User: The target is a response regulatory domain-containing protein from an Acidobacteriota bacterium.

Target sequence: MPRVLIVDDQKFVRDALRDLLAAKEPYWELSEAANGHEAVDLVRRTTPEVVVLDIVMDGMGGVAAAYEIQAIAPETKIVFISTHYTVGEASIITHLVGTGAFVQKADTARLLIPTIKRLLEEAGQPA

Starting nanobody, numbered sequentially: QVQLVESGGGLVQAGDSLRLACAASGITFRNMIFGWFRQAPGKEREYIARITSRGGDTYYADSVKGRYTISRDNAKNTAYLQMNSLKPEDTANYYCAAVNIDYGYGSSSSPGYWGQGTQVTVSS

Predicted structure:
């Protein structure tokens, strides 16, 4: 049973992502964080298999949070979400910060679940 | 404005060594993760090496592990890629890349940057 942490500083986005995942994957265990510090703290305590992580957040942004997560839970996979980035920027972030993937926020309804399942399969986890 | 400028590429013989440099400007270097990518003709860009902001944690792709060493000099705002025992299949355009760990919302800068590349050609 995969544990998925949803991290975005906008409640509307967290609610939309939770509703999407819960409707299509009712057996996934979902949790939420509203900022980077909260996300790092939750990962330290619970070590989720996947973190869905907004890049642009006030205070500790998603890049800083991902860097800390990779240090404390290197097996945790990260899916970055953002409104806009170039292919080059996405490639830099996913490779240099750690393992994971990138999904545009506008594409989450179509791409988020398949992306999470692919990462879980690469880690040997049941989808 | 953050800029990454690579140097040190050229034409060498198989078995030779080269050292690439990536000079960064426009940001505090200590808060950057640096990496090197390469793109051979007709191939996708390959991620080959990374060094963290404090220089203690490195990654190397299997294709270069044991032959390449990434390092950084924070005082000079420069990352380096030492390439030893070069092979013709190492022929590629080599790109420096960097991520700003402190990137946040409302920043006018990008979380990630590419250099323009430096060509390495290894003849047999």
């Amino acid at each position: 049973m995969p544990r998925v942490l949803i991290v975005d500083d906008q409640k509307f986005v967290r609610d939309a992502l939770r509703d999407l995942l819960a409707a299509k994957e009712p057996y996934w265990e979902l949790s939420e964080a509203a900022n980077g510090h909260e996300a790092v703290d939750l990962v330290r305590r619970t070590t989720p298999e996947v973190v869905v992580l907004d890049i642009v957040m006030d205070g500790m942004g998603g890049v800083a949070a991902a860097y800390e997560i990779q240090a404390i839970a290197p097996e945790t996979k990260i899916v970055f979400i953002s409104t806009h980035y170039t292919v080059g920027e996405a490639s830099i972030i996913t490779h240099l910060v750690g393992t994971g993937a990138f999904v545009q926020k506008a594409d989450t309804a179509r791409l988020l679940i398949p992306t999470i399942k692919r990462l879980l399969e690469e880690a040997g986890q049941p989808a | 404005q953050v800029q990454l400028v690579e140097s040190g590429g050229g034409l060498v013989q198989a078995g030779d060594s080269l050292r690439l440099a990536c000079a960064a400007s426009g940001i505090t270097f200590r808060n950057m993760i640096f990496g090197w990518f390469r793109q051979a003709p007709g191939k996708e860009r390959e991620y080959i090496a990374r060094i963290t902001s404090r220089g203690g944690d490195t990654y190397y792709a299997d294709s270069v592990k044991g032959r390449y060493t990434i390092s950084r000099d924070n005082a000079k705002n420069t990352a380096y890629l030492q390439m030893n025992s070069l092979k013709p299949e190492d022929t590629a355009n080599y790109y420096c890349a960097a991520v700003n760990i402190d990137y946040g919302y409302g920043s006018s800068s990008s979380p990630g940057y590419w250099g323009q590349g430096t060509q390495v050609t290894v003849s047999s």

All structures and binding outcomes here are computed predictions, not measurements.

Would Ile101Trp with Tyr105Trp, both in CDR3, hurt binding? Ile101 touches the target's Ala64 and Tyr67 and shares a backbone hydrogen bond with Ala64; Tyr105 has no stable contact.

Expert: Yes, it's predicted to hurt badly. No reliable complex emerges. Tryptophan may crowd position 101, but either mutation could be responsible.

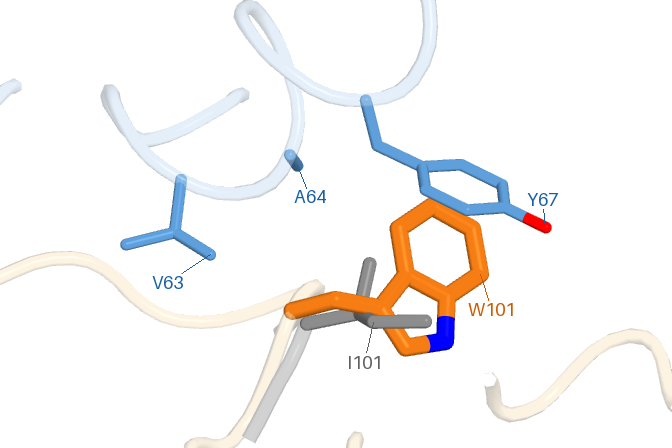
Ile101Trp near Val63, Ala64 and Tyr67, with the old side chain gray, the new one orange and target residues blue. Each close-up shows one of several predicted models, with close polar atoms joined by dashes; the text counts only contacts that most of the models share.

User: Rate Pro111Leu: helps, hurts or neutral? This CDR3 proline rests on the target's Tyr85 and Ile93.

Expert: Predicted neutral, so it isn't kept. Leucine touches target Ile55, Glu89 and Ile93, while the binder's Tyr103 loses its hydrogen bond to Tyr85. The changes may cancel.

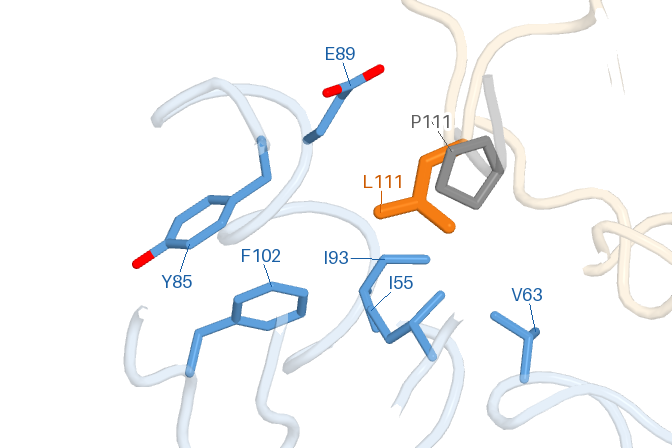
Pro111Leu near target Ile55, Tyr85, Glu89 and Ile93.

User: Should Arg50Tyr, Ala97Val, Tyr103Ile and Gly112Leu together keep, gain or lose binding? On the target, Arg50 hydrogen-bonds to Leu96's backbone, Ala97 touches Ile92, Tyr103 meets Ile55, Val56 and Tyr85, and Gly112 grazes Glu89 and Ile92.

Expert: They're likely to lose much of it. The binder finds no dependable placement. Two hydrogen-bonding side chains are replaced and two small residues grow, so the cause is unclear.

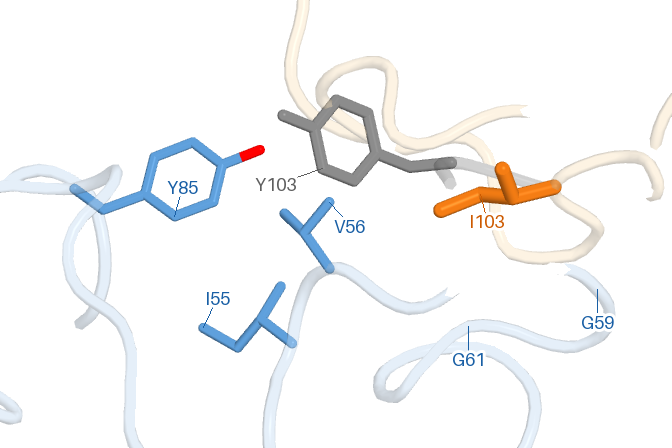
Tyr103Ile near target Ile55, Val56 and Tyr85.

User: Is the Gly35Ser, Ala97Val, Tyr105His, Pro111Arg mutant tighter or looser? Gly35 in CDR1 brushes target Leu96, Ala97 touches Ile92, Tyr105 has no steady partner, and Pro111 meets Tyr85 and Ile93.

Expert: Far looser, by prediction, with no trustworthy complex. Ala97Val appears again, hinting at limited room by Ile92, but it is never tested alone.

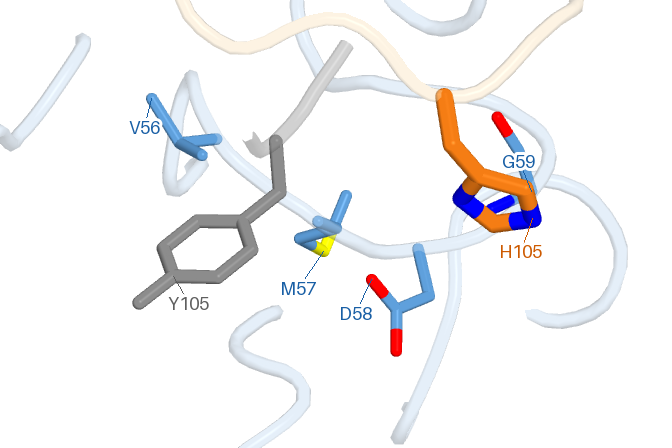
Tyr105His near target Val56, Met57 and Asp58, with the mutant laid onto the earlier pose.

User: Would Ile33Phe, Gly35Ala, Thr52Arg and Tyr103Phe hurt? Ile33 contacts the target's Tyr67, Leu96 and Val97, Gly35 brushes Leu96, Thr52 touches Tyr67, and Tyr103 hydrogen-bonds to Tyr85.

Expert: Yes, a severe loss is predicted, and the binding mode is uncertain. Three residues grow around Tyr67 and Leu96, possibly overfilling that area.

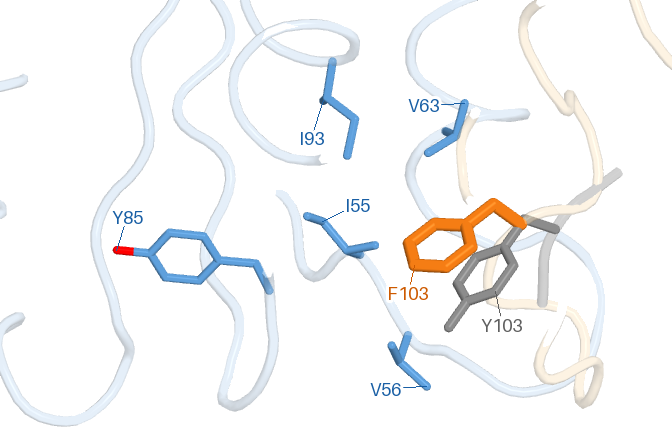
Tyr103Phe near target Ile55, Val56 and Tyr85.

User: How do you rate Ser53Asn with Gly104Asn? Ser53 in CDR2 hydrogen-bonds to target Tyr67, and Gly104 in CDR3 just reaches Met57.

Expert: The pair is predicted to help and becomes the current lead. Asn53 keeps the bond and also leans on Tyr67. Asn104 hydrogen-bonds to the backbone of target Met57 and Gly59 and touches Gly61. An amide plausibly suits that loop's exposed backbone, though either mutation may contribute.

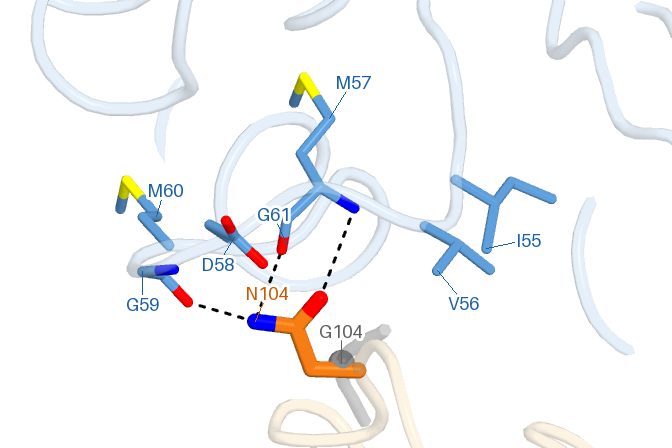
Gly104Asn beside target Met57, Gly59 and Gly61.

User: Does Asn104Trp, replacing that bonded amide, keep, gain or lose binding?

Expert: It's likely to lose binding. Tryptophan only skims target Gly59. The binder's Ile101 also loses its backbone bond to Ala64, and Tyr103 its contact with Ile55, suggesting that the ring displaces CDR3.

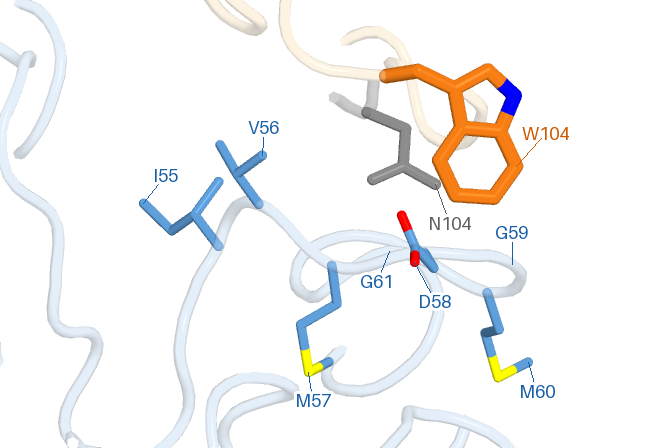
Asn104Trp beside target Met57, Gly59 and Gly61.

User: Is Ile33Glu with Arg54Gly tighter or looser than the current lead? Ile33 lies against target Tyr67 and Leu96; Arg54 touches Tyr67 and forms a salt bridge with Glu68.

Expert: It's predicted to be much looser, without a credible complex. Putting a charge on a hydrophobic patch and deleting a salt bridge could each be costly.

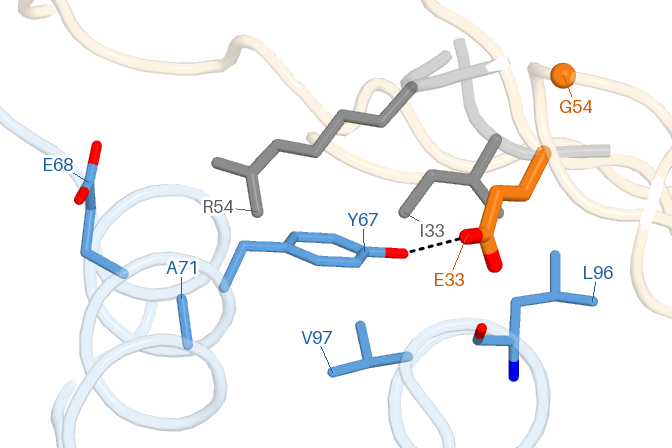
Ile33Glu and Arg54Gly near target Tyr67, Glu68 and Leu96.

User: Would Asn104Leu hurt? The asparagine bonds to the backbone of target Met57 and Gly59.

Expert: Yes, it's predicted to. Leucine hardly reaches Gly59, and the same Ile101 and Tyr103 contacts vanish as with tryptophan. Since leucine is close to asparagine in size, polarity probably matters here.

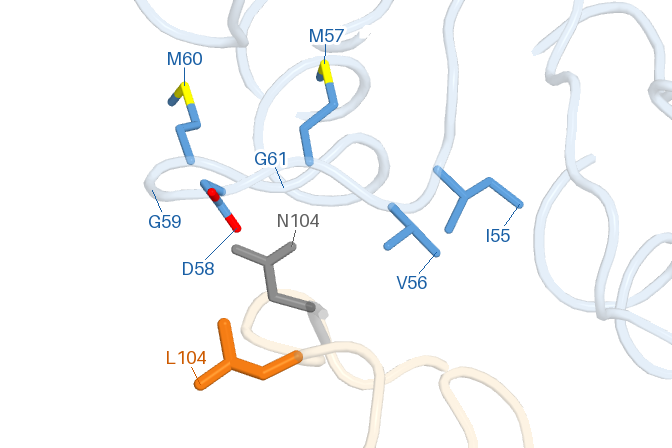
Asn104Leu beside target Met57, Gly59 and Gly61.

User: Rate Ala98Arg. This CDR3 alanine lightly contacts target Ile92 and Leu96.

Expert: It's expected to hurt greatly, and no convincing complex forms. A long, charged side chain probably fits poorly beside those hydrophobic residues, or disturbs the base of CDR3.

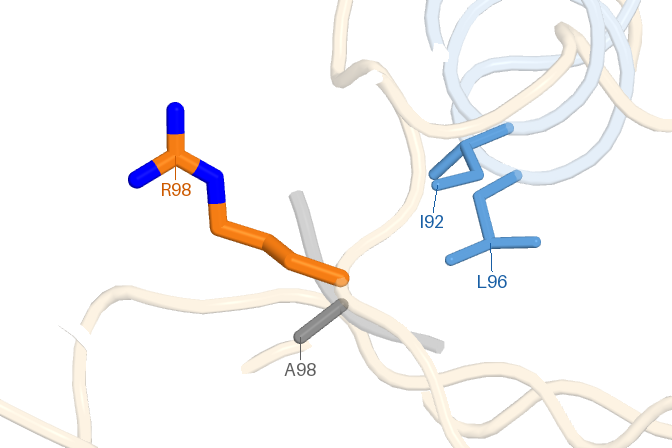
Ala98Arg near target Ile92 and Leu96, with the mutant laid onto the earlier pose.

User: Should Asn100Asp keep, gain or lose binding? Asn100 in CDR3 only grazes target Val63.

Expert: It's likely to gain, and it becomes the current lead. Aspartate still only grazes Val63, so its own contacts don't explain this. The binder's Tyr105 now rests on Met57, perhaps through a small loop adjustment.

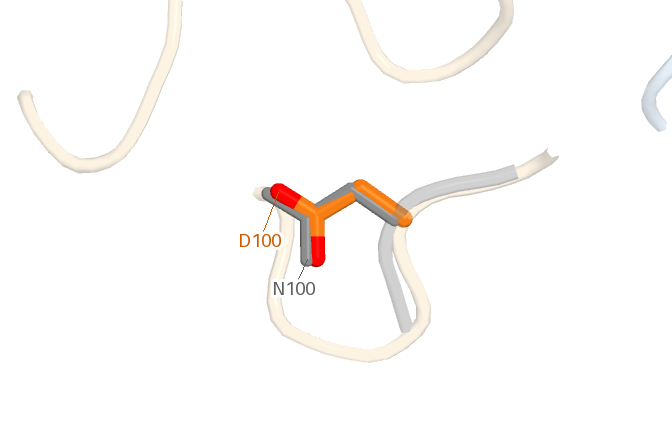
Asn100Asp, with no target residue close enough to draw.

User: Is Tyr105Arg tighter or looser? Tyr105 now lies along target Val56, Met57 and Asp58.

Expert: Tighter, as modelled, and it's carried forward. Arginine keeps those contacts, forms salt bridges with target Asp9 and Asp58, and hydrogen-bonds to the backbone of Val56 and Met57. The binder's Asn104 loses its Met57 bond, but matching the acidic patch apparently outweighs that.

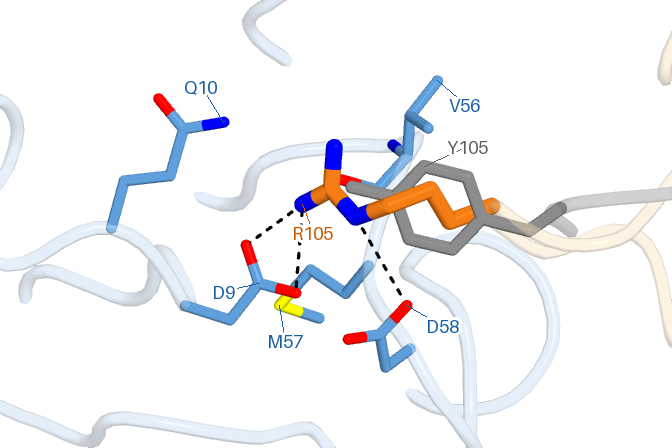
Tyr105Arg among target Asp9, Val56, Met57 and Asp58.

User: Would Arg54Lys, Tyr103Asp, Asn104Pro and Arg105Asn hurt? On the target, Arg54 pairs with Glu68, Tyr103 bonds to Tyr85, Asn104 to Gly59, and Arg105 pairs with Asp9 and Asp58.

Expert: Yes, heavily, the prediction says. The binder shifts, positions 103 to 105 lose stable contact, Lys54 merely brushes target Tyr67, and framework Phe37 leaves target His95 and Leu96. Too many anchors probably go at once.

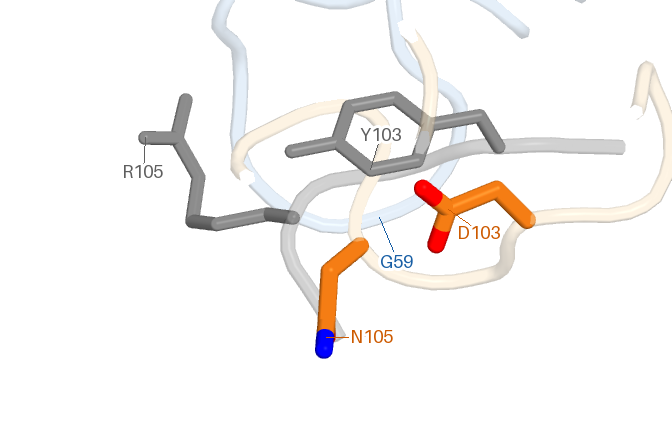
Arg105Asn and Tyr103Asp near target Gly59, with the old binder laid onto the new pose.

User: Rate Ser109Gly, at a CDR3 position with no lasting target contact.

Expert: Predicted neutral, and not adopted. Glycine makes no lasting contact either, and the binder's Tyr103 losing target Ile55 seems to cost little.

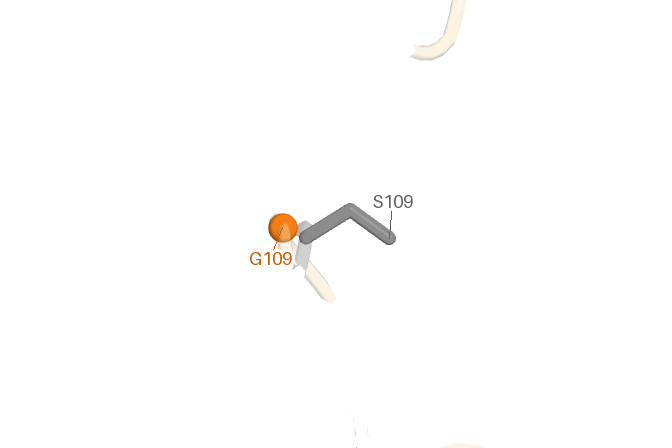
Ser109Gly, with no target residue close enough to draw.

User: Do Asn53Ala, Asp100Asn, Ile101Val and Gly112Tyr keep, gain or lose binding? Asn53 bonds to target Tyr67, Asp100 grazes Val63, Ile101 meets Ala64 and Tyr67, and Gly112 skims Glu89 and Ile92.

Expert: They're likely to lose a great deal. Val101 keeps its contacts, Ala53 bonds to Tyr67 through its backbone, and Tyr112 touches target Tyr85, Glu89, Ile92 and Ile93. However, the binder's Tyr47 loses its His95 bond and Leu96 contact, and Ala97 leaves Ile92. Tyr112 may wedge the surfaces apart, though the helpful Asp100 is also gone.

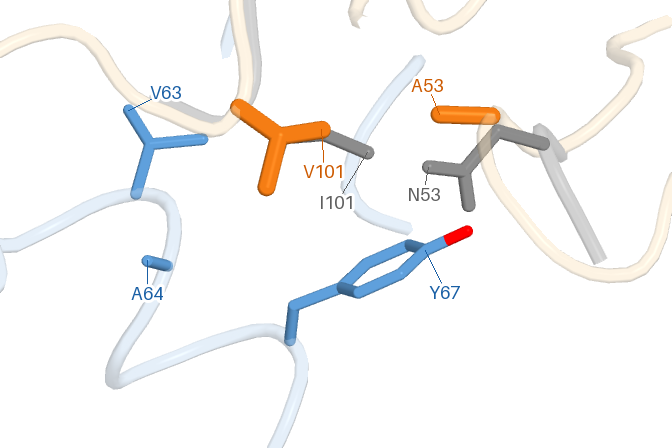
Ile101Val and Asn53Ala near target Val63, Ala64 and Tyr67.

User: Is Asn53Pro with Tyr103Phe tighter or looser? These residues hydrogen-bond to target Tyr67 and Tyr85, respectively.

Expert: Neither; predicted affinity about matches the current lead, which stays. Phe103 still touches target Ile55, but both bonds go, as do the binder's Thr52 and Arg54 contacts with Tyr67 and Arg54's salt bridge. The contacts don't explain this tolerance.

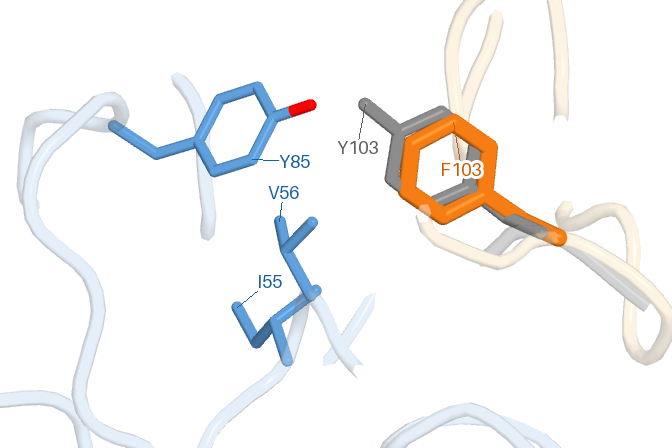
Tyr103Phe near target Ile55, Val56 and Tyr85.

User: Would Gly55Asp, Ser110Lys, Gly112Ala and Tyr113Phe hurt? Gly55 in CDR2 has no steady contact, Ser110 grazes target Glu89, Tyr113 grazes Ile92, and Gly112 skims both.

Expert: No, they should help, giving a new current lead. Lys110 forms a salt bridge with Glu89, Ala112 nestles against target Ile92 and Ile93, and the binder's Thr52 gains a hydrogen bond to Tyr67. Asp55 and Phe113 add no contacts. Charge pairing and gap filling are plausible reasons, but neither is isolated.

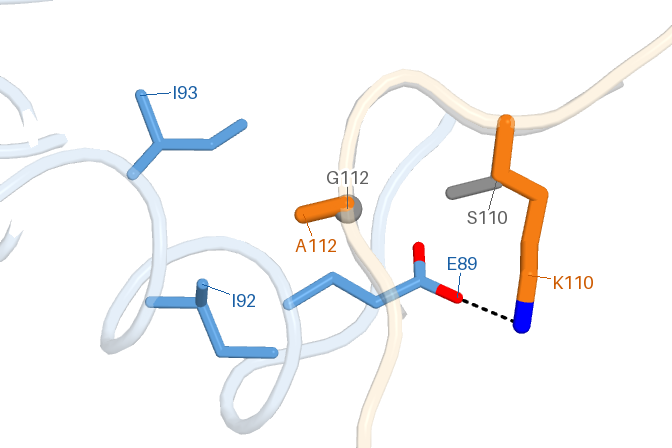
Gly112Ala and Ser110Lys near target Glu89, Ile92 and Ile93.

User: Rate Ile101Met. Ile101 still touches target Ala64 and Tyr67, with its backbone bond to Ala64.

Expert: It's predicted to hurt. Methionine touches Val63 and Tyr67 but loses Ala64. The binder's Asp57 gains a bond to Tyr67, while Asn53 lets go of it. Branched isoleucine may hold the backbone in place better.

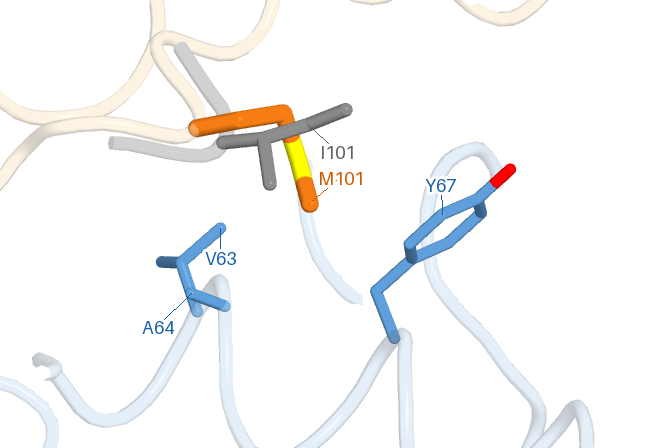
Ile101Met near target Val63, Ala64 and Tyr67.

User: Which design is best overall, and what does this target want?

Expert: The current lead, with Ser53Asn, Gly55Asp, Asn100Asp, Gly104Asn, Tyr105Arg, Ser110Lys, Gly112Ala and Tyr113Phe. It's predicted to bind far better than the start, with a confidently modelled interface.

Final sequence: QVQLVESGGGLVQAGDSLRLACAASGITFRNMIFGWFRQAPGKEREYIARITNRDGDTYYADSVKGRYTISRDNAKNTAYLQMNSLKPEDTANYYCAAVDIDYNRGSSSKPAFWGQGTQVTVSS

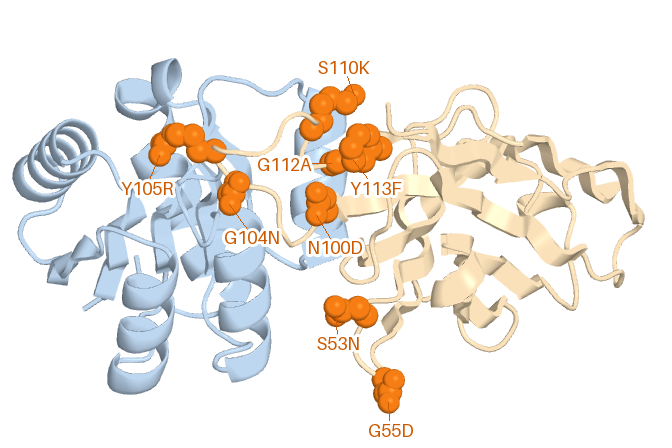
The final complex, with the target pale blue, the binder pale orange and side chains that differ from the start as orange spheres.

The predictions favor a close, largely hydrophobic fit over the target's Ile92, Ile93, His95 and Leu96, supplied by the binder's Ile33, Phe37, Tyr47, Ala97, Val99, Pro111, Ala112 and Trp114. Tyr47 and Arg50 also bond to that helix's backbone, and Ile101 holds target Ala64 and Tyr67.

Around this core, they favor positive side chains facing the target's acids: Arg105 at Asp9 and Asp58 most clearly, with Lys110 at Glu89 and Arg54 at Glu68 less certain. They prefer a small polar residue at binder position 104 and aspartate at 100, while an aromatic at 103 seems able to do without its hydroxyl.

They disfavor large hydrophobic residues at 104, methionine at 101 and arginine at 98. Combined mutants also caution against charge at 33, extra bulk at 97, large side chains at 112, and replacing several anchors together.